Substitutions in a minibinder against an Alienimonas DUF2383 domain-containing protein

Target sequence: MSYKTVRELFEHVGRWQKRVEEFCEDVADRSANDRTSAMMNYFAGHERELGRILNEYPKTERAGVLDTWIQHTSEDDVRTFFQKADLDPDQPLDEATATVVEFDDRLRDMYRTLSESSQVPPRVQAVFQNLLEAQEWQTLRNSWSASDSEQYSEGVA

Starting binder: MSDEEFFKLFKTFESVKESIRKAADDYIKKSGNNPQAKKIVKQLKELYRSVTRIFIKLVVPLIN

A model of the two together, with the target as the first chain:
Amino acid sequence: MSYKTVRELFEHVGRWQKRVEEFCEDVADRSANDRTSAMMNYFAGHERELGRILNEYPKTERAGVLDTWIQHTSEDDVRTFFQKADLDPDQPLDEATATVVEFDDRLRDMYRTLSESSQVPPRVQAVFQNLLEAQEWQTLRNSWSASDSEQYSEGVA
Amino acid sequence: MSDEEFFKLFKTFESVKESIRKAADDYIKKSGNNPQAKKIVKQLKELYRSVTRIFIKLVVPLIN
Repeated sequence: MSYKTVRELFEHVGRWQKRVEEFCEDVADRSANDRTSAMMNYFAGHERELGRILNEYPKTERAGVLDTWIQHTSEDDVRTFFQKADLDPDQPLDEATATVVEFDDRLRDMYRTLSESSQVPPRVQAVFQNLLEAQEWQTLRNSWSASDSEQYSEGVA
Repeated sequence: MSDEEFFKLFKTFESVKESIRKAADDYIKKSGNNPQAKKIVKQLKELYRSVTRIFIKLVVPLIN
């Protein structure tokens, strides 16, 4: 069994979220249909904010969280999705939407699995629980986000 | 349907989702992190996701 750090996982997830954001932007920019553009720009904004939350989270944690080892296979469902996914911005809107939803579902499931894994230290489980809650609410703010002026806990992060 | 009606529907679903989220936040502020409060918030999260799925099912066909 091979291992990777939480830092490596966050780098992979960040790149995947950016790629989905760019896919949604490409669909929106190429479409002559204003409804398509509005929907895809909404999805792009959602992915952008979740990626920002991920990037800000390490800045508020003790250094040991990022250097924690987790099983390499933890990301496999998300990785295989990207190996098989068609990110063609010319595909029909319903297929593009299904692609975005599937990515978000697999990422959420990965965070849930890690937040519940006995192989993951409790402090690191809590990090994944917070990321899971950000993913589940599709809200762009939680208690660790520096940009949210309201500062209330979303689902008691 | 008209573009005006479409964008109103889009905003209506966003408003409904925001109301559910705000209700969960308000409930937690009043009740803290006790086990019953966590259960109710979990149910509100499931409701939020159901509305999101309905939103996608209704809106995507109206775009095409």

All structures, and all gains or losses of binding, were computed rather than measured.

1. The first design carried F10Y and K45E. Binder F10, in helix 1, lay against target M39 and Y42, while K45, in helix 2, paired with target E133 and touched W137. When assessed, it was predicted to underperform the start, which remained the running best. No reliable pose emerged, but glutamate may have repelled target E133.

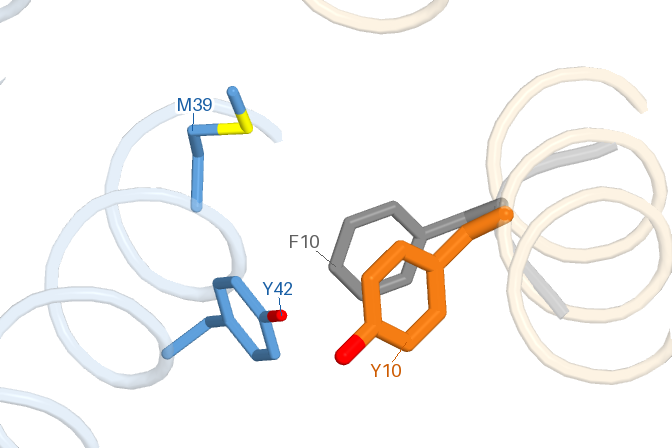
F10Y overlaid on the earlier pose near target M39 and Y42, with the old side chain gray, the new orange and target residues blue. Dashes in these pictures mark polar contacts in a single prediction; the text follows the consensus of the predictions, so the two can differ.

2. Consider F6W, K45R and I63A. Binder F6 touched target R35, K45 paired with target E133, and I63 contacted target R35, T36, M39 and L93. Predicted binding improved, making this the running best. Binder W6 spanned target R35, A38 and M39, R45 kept the salt bridge, and A63 retained a backbone hydrogen bond to target N33. Shrinking one side chain may have accommodated the larger ring.

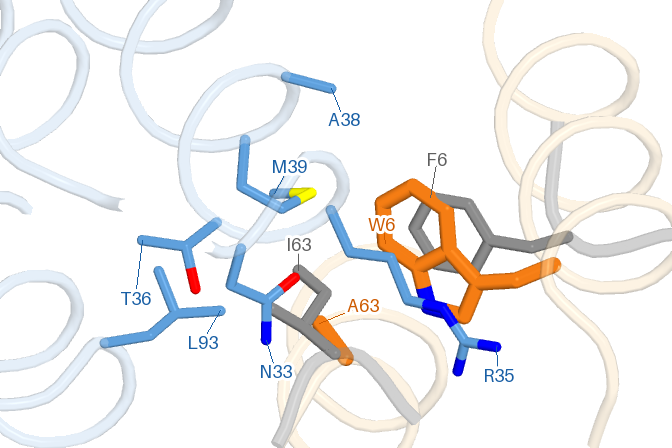
I63A and F6W with target N33, R35, A38, M39 and L93.

3. I20V, R45S and I56K replaced two binder residues touching target W137 and, at position 56, one touching target F43. If adopted, they were expected to weaken binding, so the running best stood. Binder V20 lost contact, S45 hydrogen-bonded to target W137 but lacked the salt bridge, and K56 approached target R108. Lost attraction and added repulsion were plausible causes.

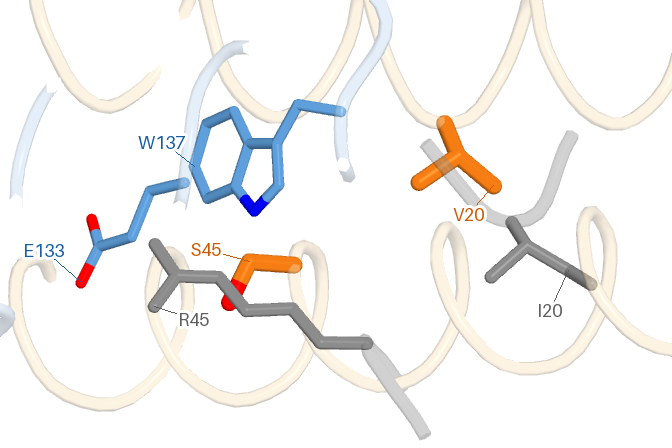
R45S and I20V with target E133 and W137.

4. M1Q, A24P and F55L altered a backbone partner of target R35, a neighbor of target W137 and a ring against target M39 and Y42, respectively. Had the running best taken them on, it would have lost predicted affinity. Only L55 kept its partners, and the binder shifted, separating its R45 from target E133. Proline, lacking a backbone NH, may have distorted helix 1.

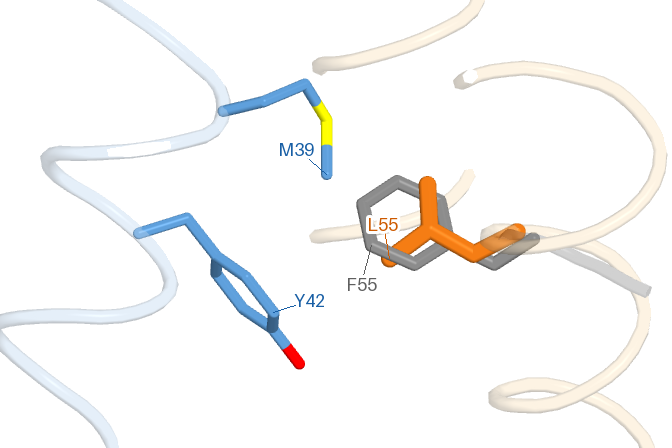
F55L near target M39 and Y42, with the old binder overlaid on the new pose.

5. Next came F10M, R21E and I56V. Binder F10 covered target A38, M39 and Y42, R21 touched target T139, and I56 met target F43. The assessment placed predicted binding below the running best. In a shifted pose, binder M10 missed target Y42, E21 touched target W137, and V56 left target F43. Poorer packing against the target's aromatic rings probably contributed.

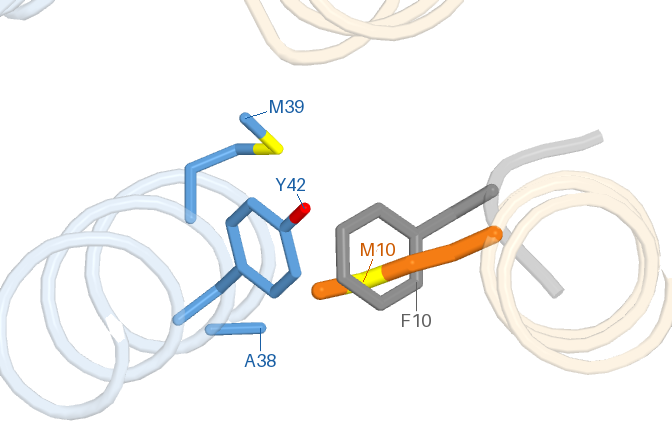
F10M with target A38, M39 and Y42.

6. Take F10Y, R45Y and I56T, at binder positions contacting the target's A38/M39/Y42 patch, E133/W137 pair and F43, respectively. Predicted binding fell far below the running best. Without a dependable pose, the cause was uncertain, although the substitutions removed a positive charge and brought hydroxyls to largely nonpolar sites.

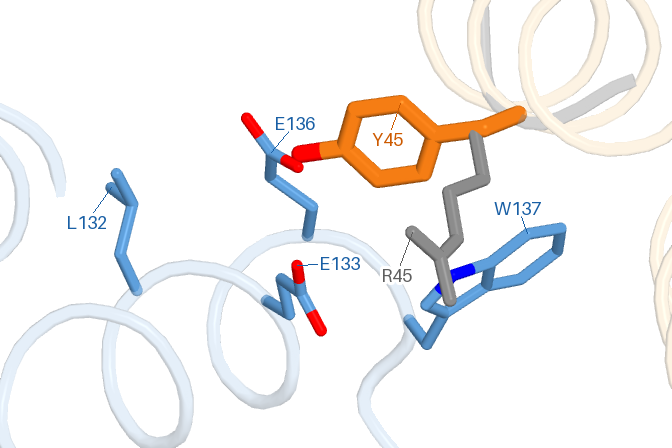
R45Y overlaid on the earlier pose near target E133, E136 and W137.

7. D3N and R49I neutralized binder residues that formed salt bridges with target R35 and E136, respectively. If made, they were expected to give a stronger binder than the running best, and both were kept. As the pose shifted, binder N3 hydrogen-bonded to target R35 and I49 rested against target E136. Relief of repulsion was a possible reason, since binder R49 had lain near target R108 in the starting design.

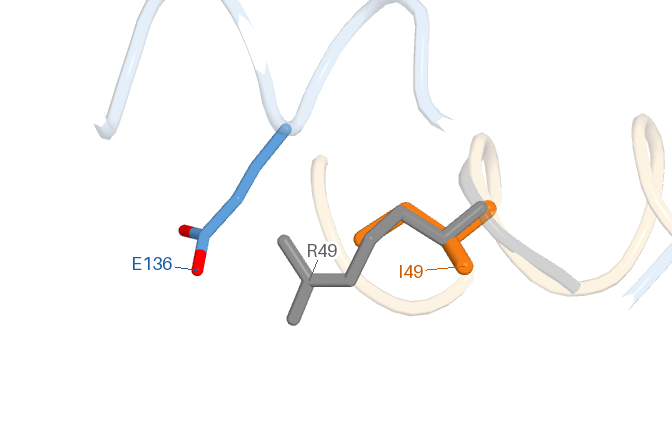
R49I near target E136, with the old binder overlaid on the new pose.

8. F7Y changed a binder ring lying against target D34, R35 and A38, while A63G trimmed a residue contacting target N33 and R35. Accepting both would have meant a large predicted loss of binding, so neither was kept. The binder could not be placed reliably. Burying a hydroxyl or loosening the helix end with glycine could have been responsible.

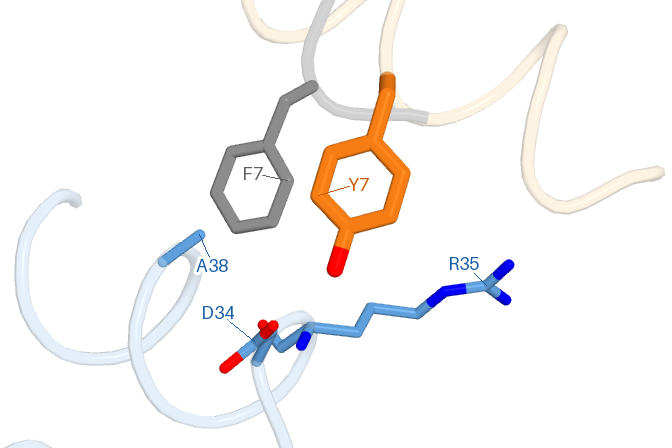
F7Y with target D34, R35 and A38.

9. S2T, V59L and V60T followed. Binder S2 made a backbone hydrogen bond with target R35, V59 touched target M39, and V60 met target M39, L93 and T97. On assessment, the design was predicted to outperform the running best and replaced it. Binder T2 and L59 kept those partners, T60 lay against target L93 and D94, and the pose shifted. Leucine may have filled space better, while threonine may have suited a partly polar edge.

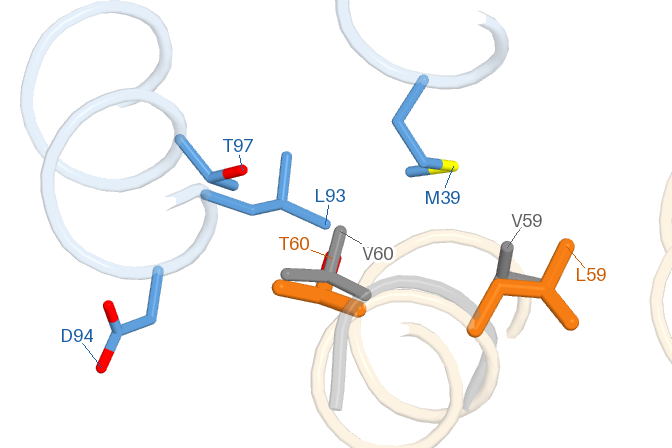
V60T and V59L near target M39, L93, D94 and T97, with the old binder overlaid on the new pose.

10. Consider D25E, Q36E and K38Q. Binder D25 only grazed target Y152, and the other two had no persistent partner. Predicted binding stayed about level, and the running best was retained. None of the new residues engaged the target steadily, which probably explained the tolerance.

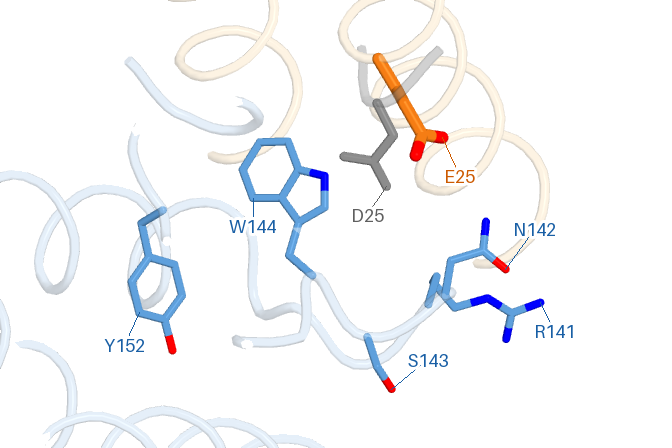
D25E with target R141, N142, W144 and Y152.

11. K17L, T52S and F55M surrounded target Y42, which binder K17 hydrogen-bonded to, T52 brushed and F55 pressed against. If they went ahead, the running best was expected to remain much the stronger binder. In the altered pose, binder L17 and S52 only skimmed target Y42, while M55 held it but lost target M39. Losing both a hydrogen bond and aromatic packing likely mattered.

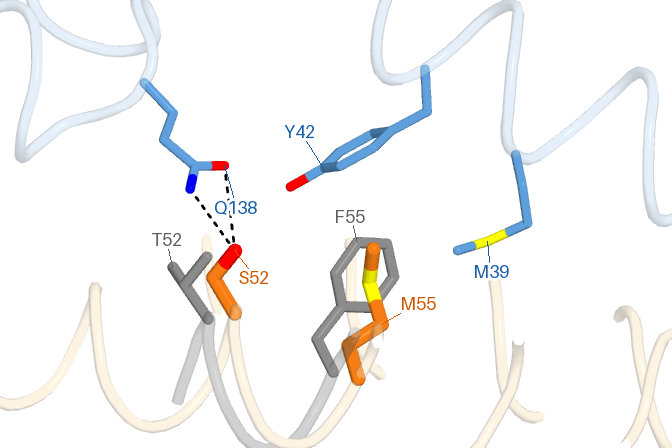
T52S and F55M with target M39, Y42 and Q138.

12. W6F and A63I restored two starting residues. Binder W6 covered target R35, A38 and M39, and A63 contacted target N33 and R35. Had the running best reverted, predicted binding would have dropped sharply. Binder F6 reached only target R35, and the pose moved, although I63 regained its original partners. With binder R45 unchanged, the tryptophan and alanine pair evidently mattered, but their separate contributions remained unresolved.

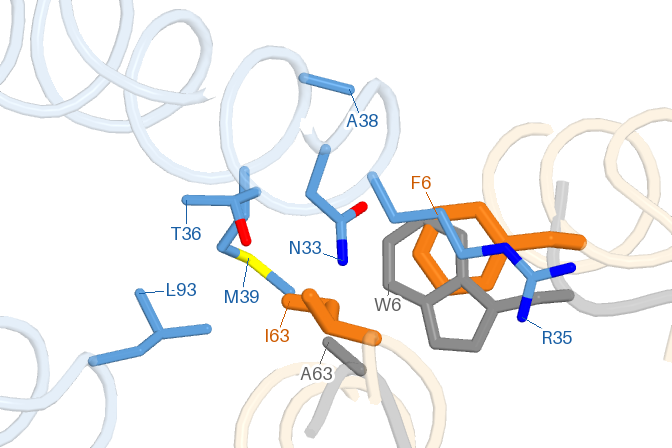
A63I and W6F with target R35, T36, A38, M39 and L93.

13. S15D, R53K and L58T changed binder helix positions without lasting target contacts. Once assessed, the design was predicted to perform much like the running best and was not carried forward. The replacements also stayed clear of the target, suggesting some freedom at these positions.

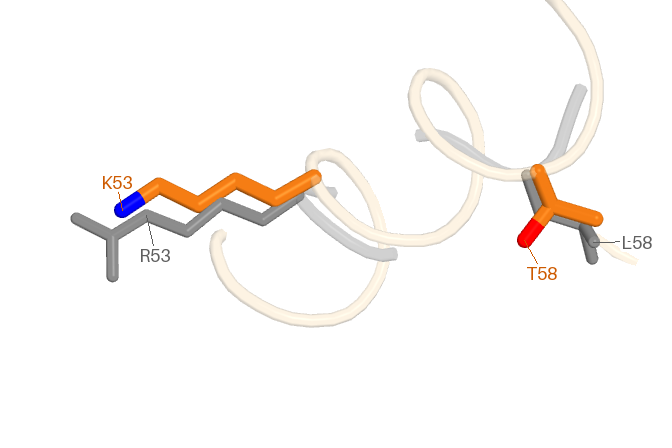
R53K and L58T, with no target residue close enough to draw.

14. Take D25W, I49R and F55Y. Binder D25 brushed target Y152, I49 touched target E136, and F55 lay against target M39 and Y42. Modelled binding worsened, leaving the running best in place. Binder W25 merely grazed target N142, R49 approached target R108 and R112, and Y55 disengaged. Repulsion among arginines and lost ring packing were both plausible causes.

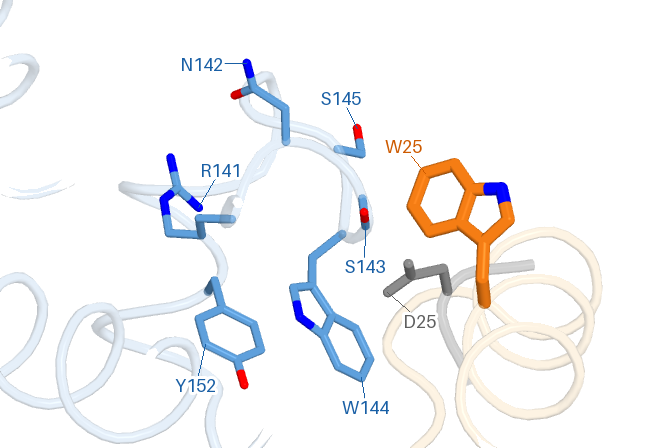
D25W with target R141, N142, W144 and Y152.

15. F10L, D25E and K38S changed the binder ring covering target A38, M39 and Y42, a residue grazing target Y152, and one without a partner. If introduced, they were expected to leave the running best far stronger. None held steady contact, and the binder shifted, its W6 losing target A38 while its R53 paired with target D105. F10L was the likeliest cause, since design 10 had tolerated D25E and another substitution at binder position 38.

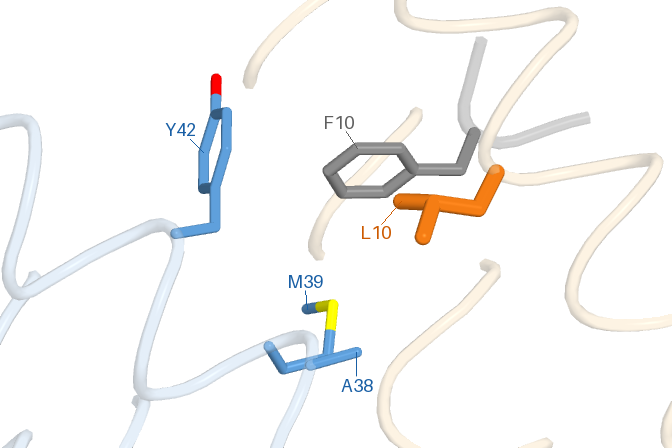
F10L with target A38, M39 and Y42.

16. I28M, R45V and A63D came together. Binder I28 touched target Y152, R45 formed salt bridges with target E133 and E136 beside W137, and A63 contacted target N33 and R35. Taking them on would have cost the running best much of its predicted affinity. Binder V45 kept only target W137, M28 and D63 disengaged, and the shifted binder lost the backbone hydrogen bond from its L62 to target R35. Both ends of the interface probably suffered.

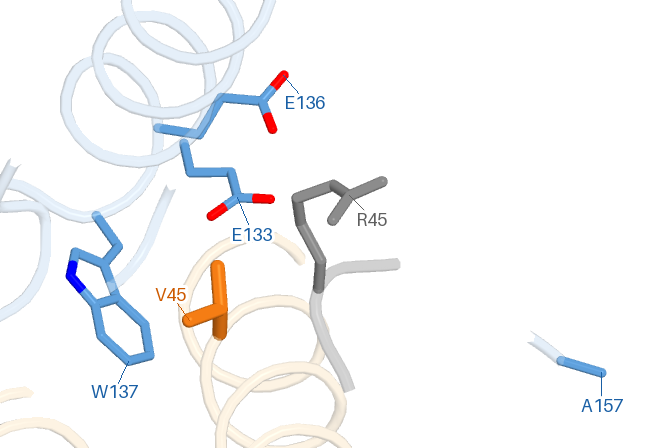
R45V with target E133, E136 and W137.

Design 9 was the overall best, predicted to bind far better than the start, with a confidently modelled interface. It carried S2T, D3N, F6W, K45R, R49I, V59L, V60T and I63A.

Final binder: MTNEEWFKLFKTFESVKESIRKAADDYIKKSGNNPQAKKIVKQLRELYISVTRIFIKLLTPLAN

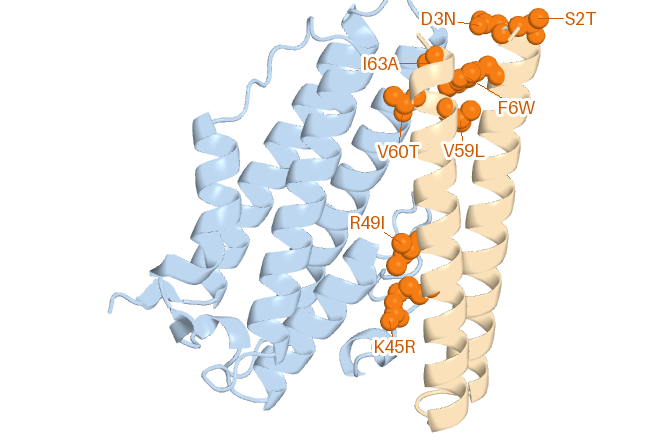
The final complex, with the target pale blue, the binder pale orange and side chains differing from the start as orange spheres.

The predictions favored aromatic binder residues W6, F7, F10 and F55 along target R35, A38, M39 and Y42, supported by aliphatic I56 and L59 on the binder and a small alanine at position 63. They also favored hydrogen-bonding side chains at binder positions 3 and 17, facing target R35 and Y42, and threonine at 60 beside target L93 and D94. Charge preferences were local: arginine suited binder position 45, beside target E133, E136 and W137, whereas uncharged residues suited 49 and 56, within reach of target R108.

Because substitutions came in groups, these individual preferences remained inferences. On the binder, the predictions argued against replacing the interface phenylalanines with tyrosine or nonaromatic residues, removing the positive charge at 45, adding one at 49 or 56, and putting proline within helix 1.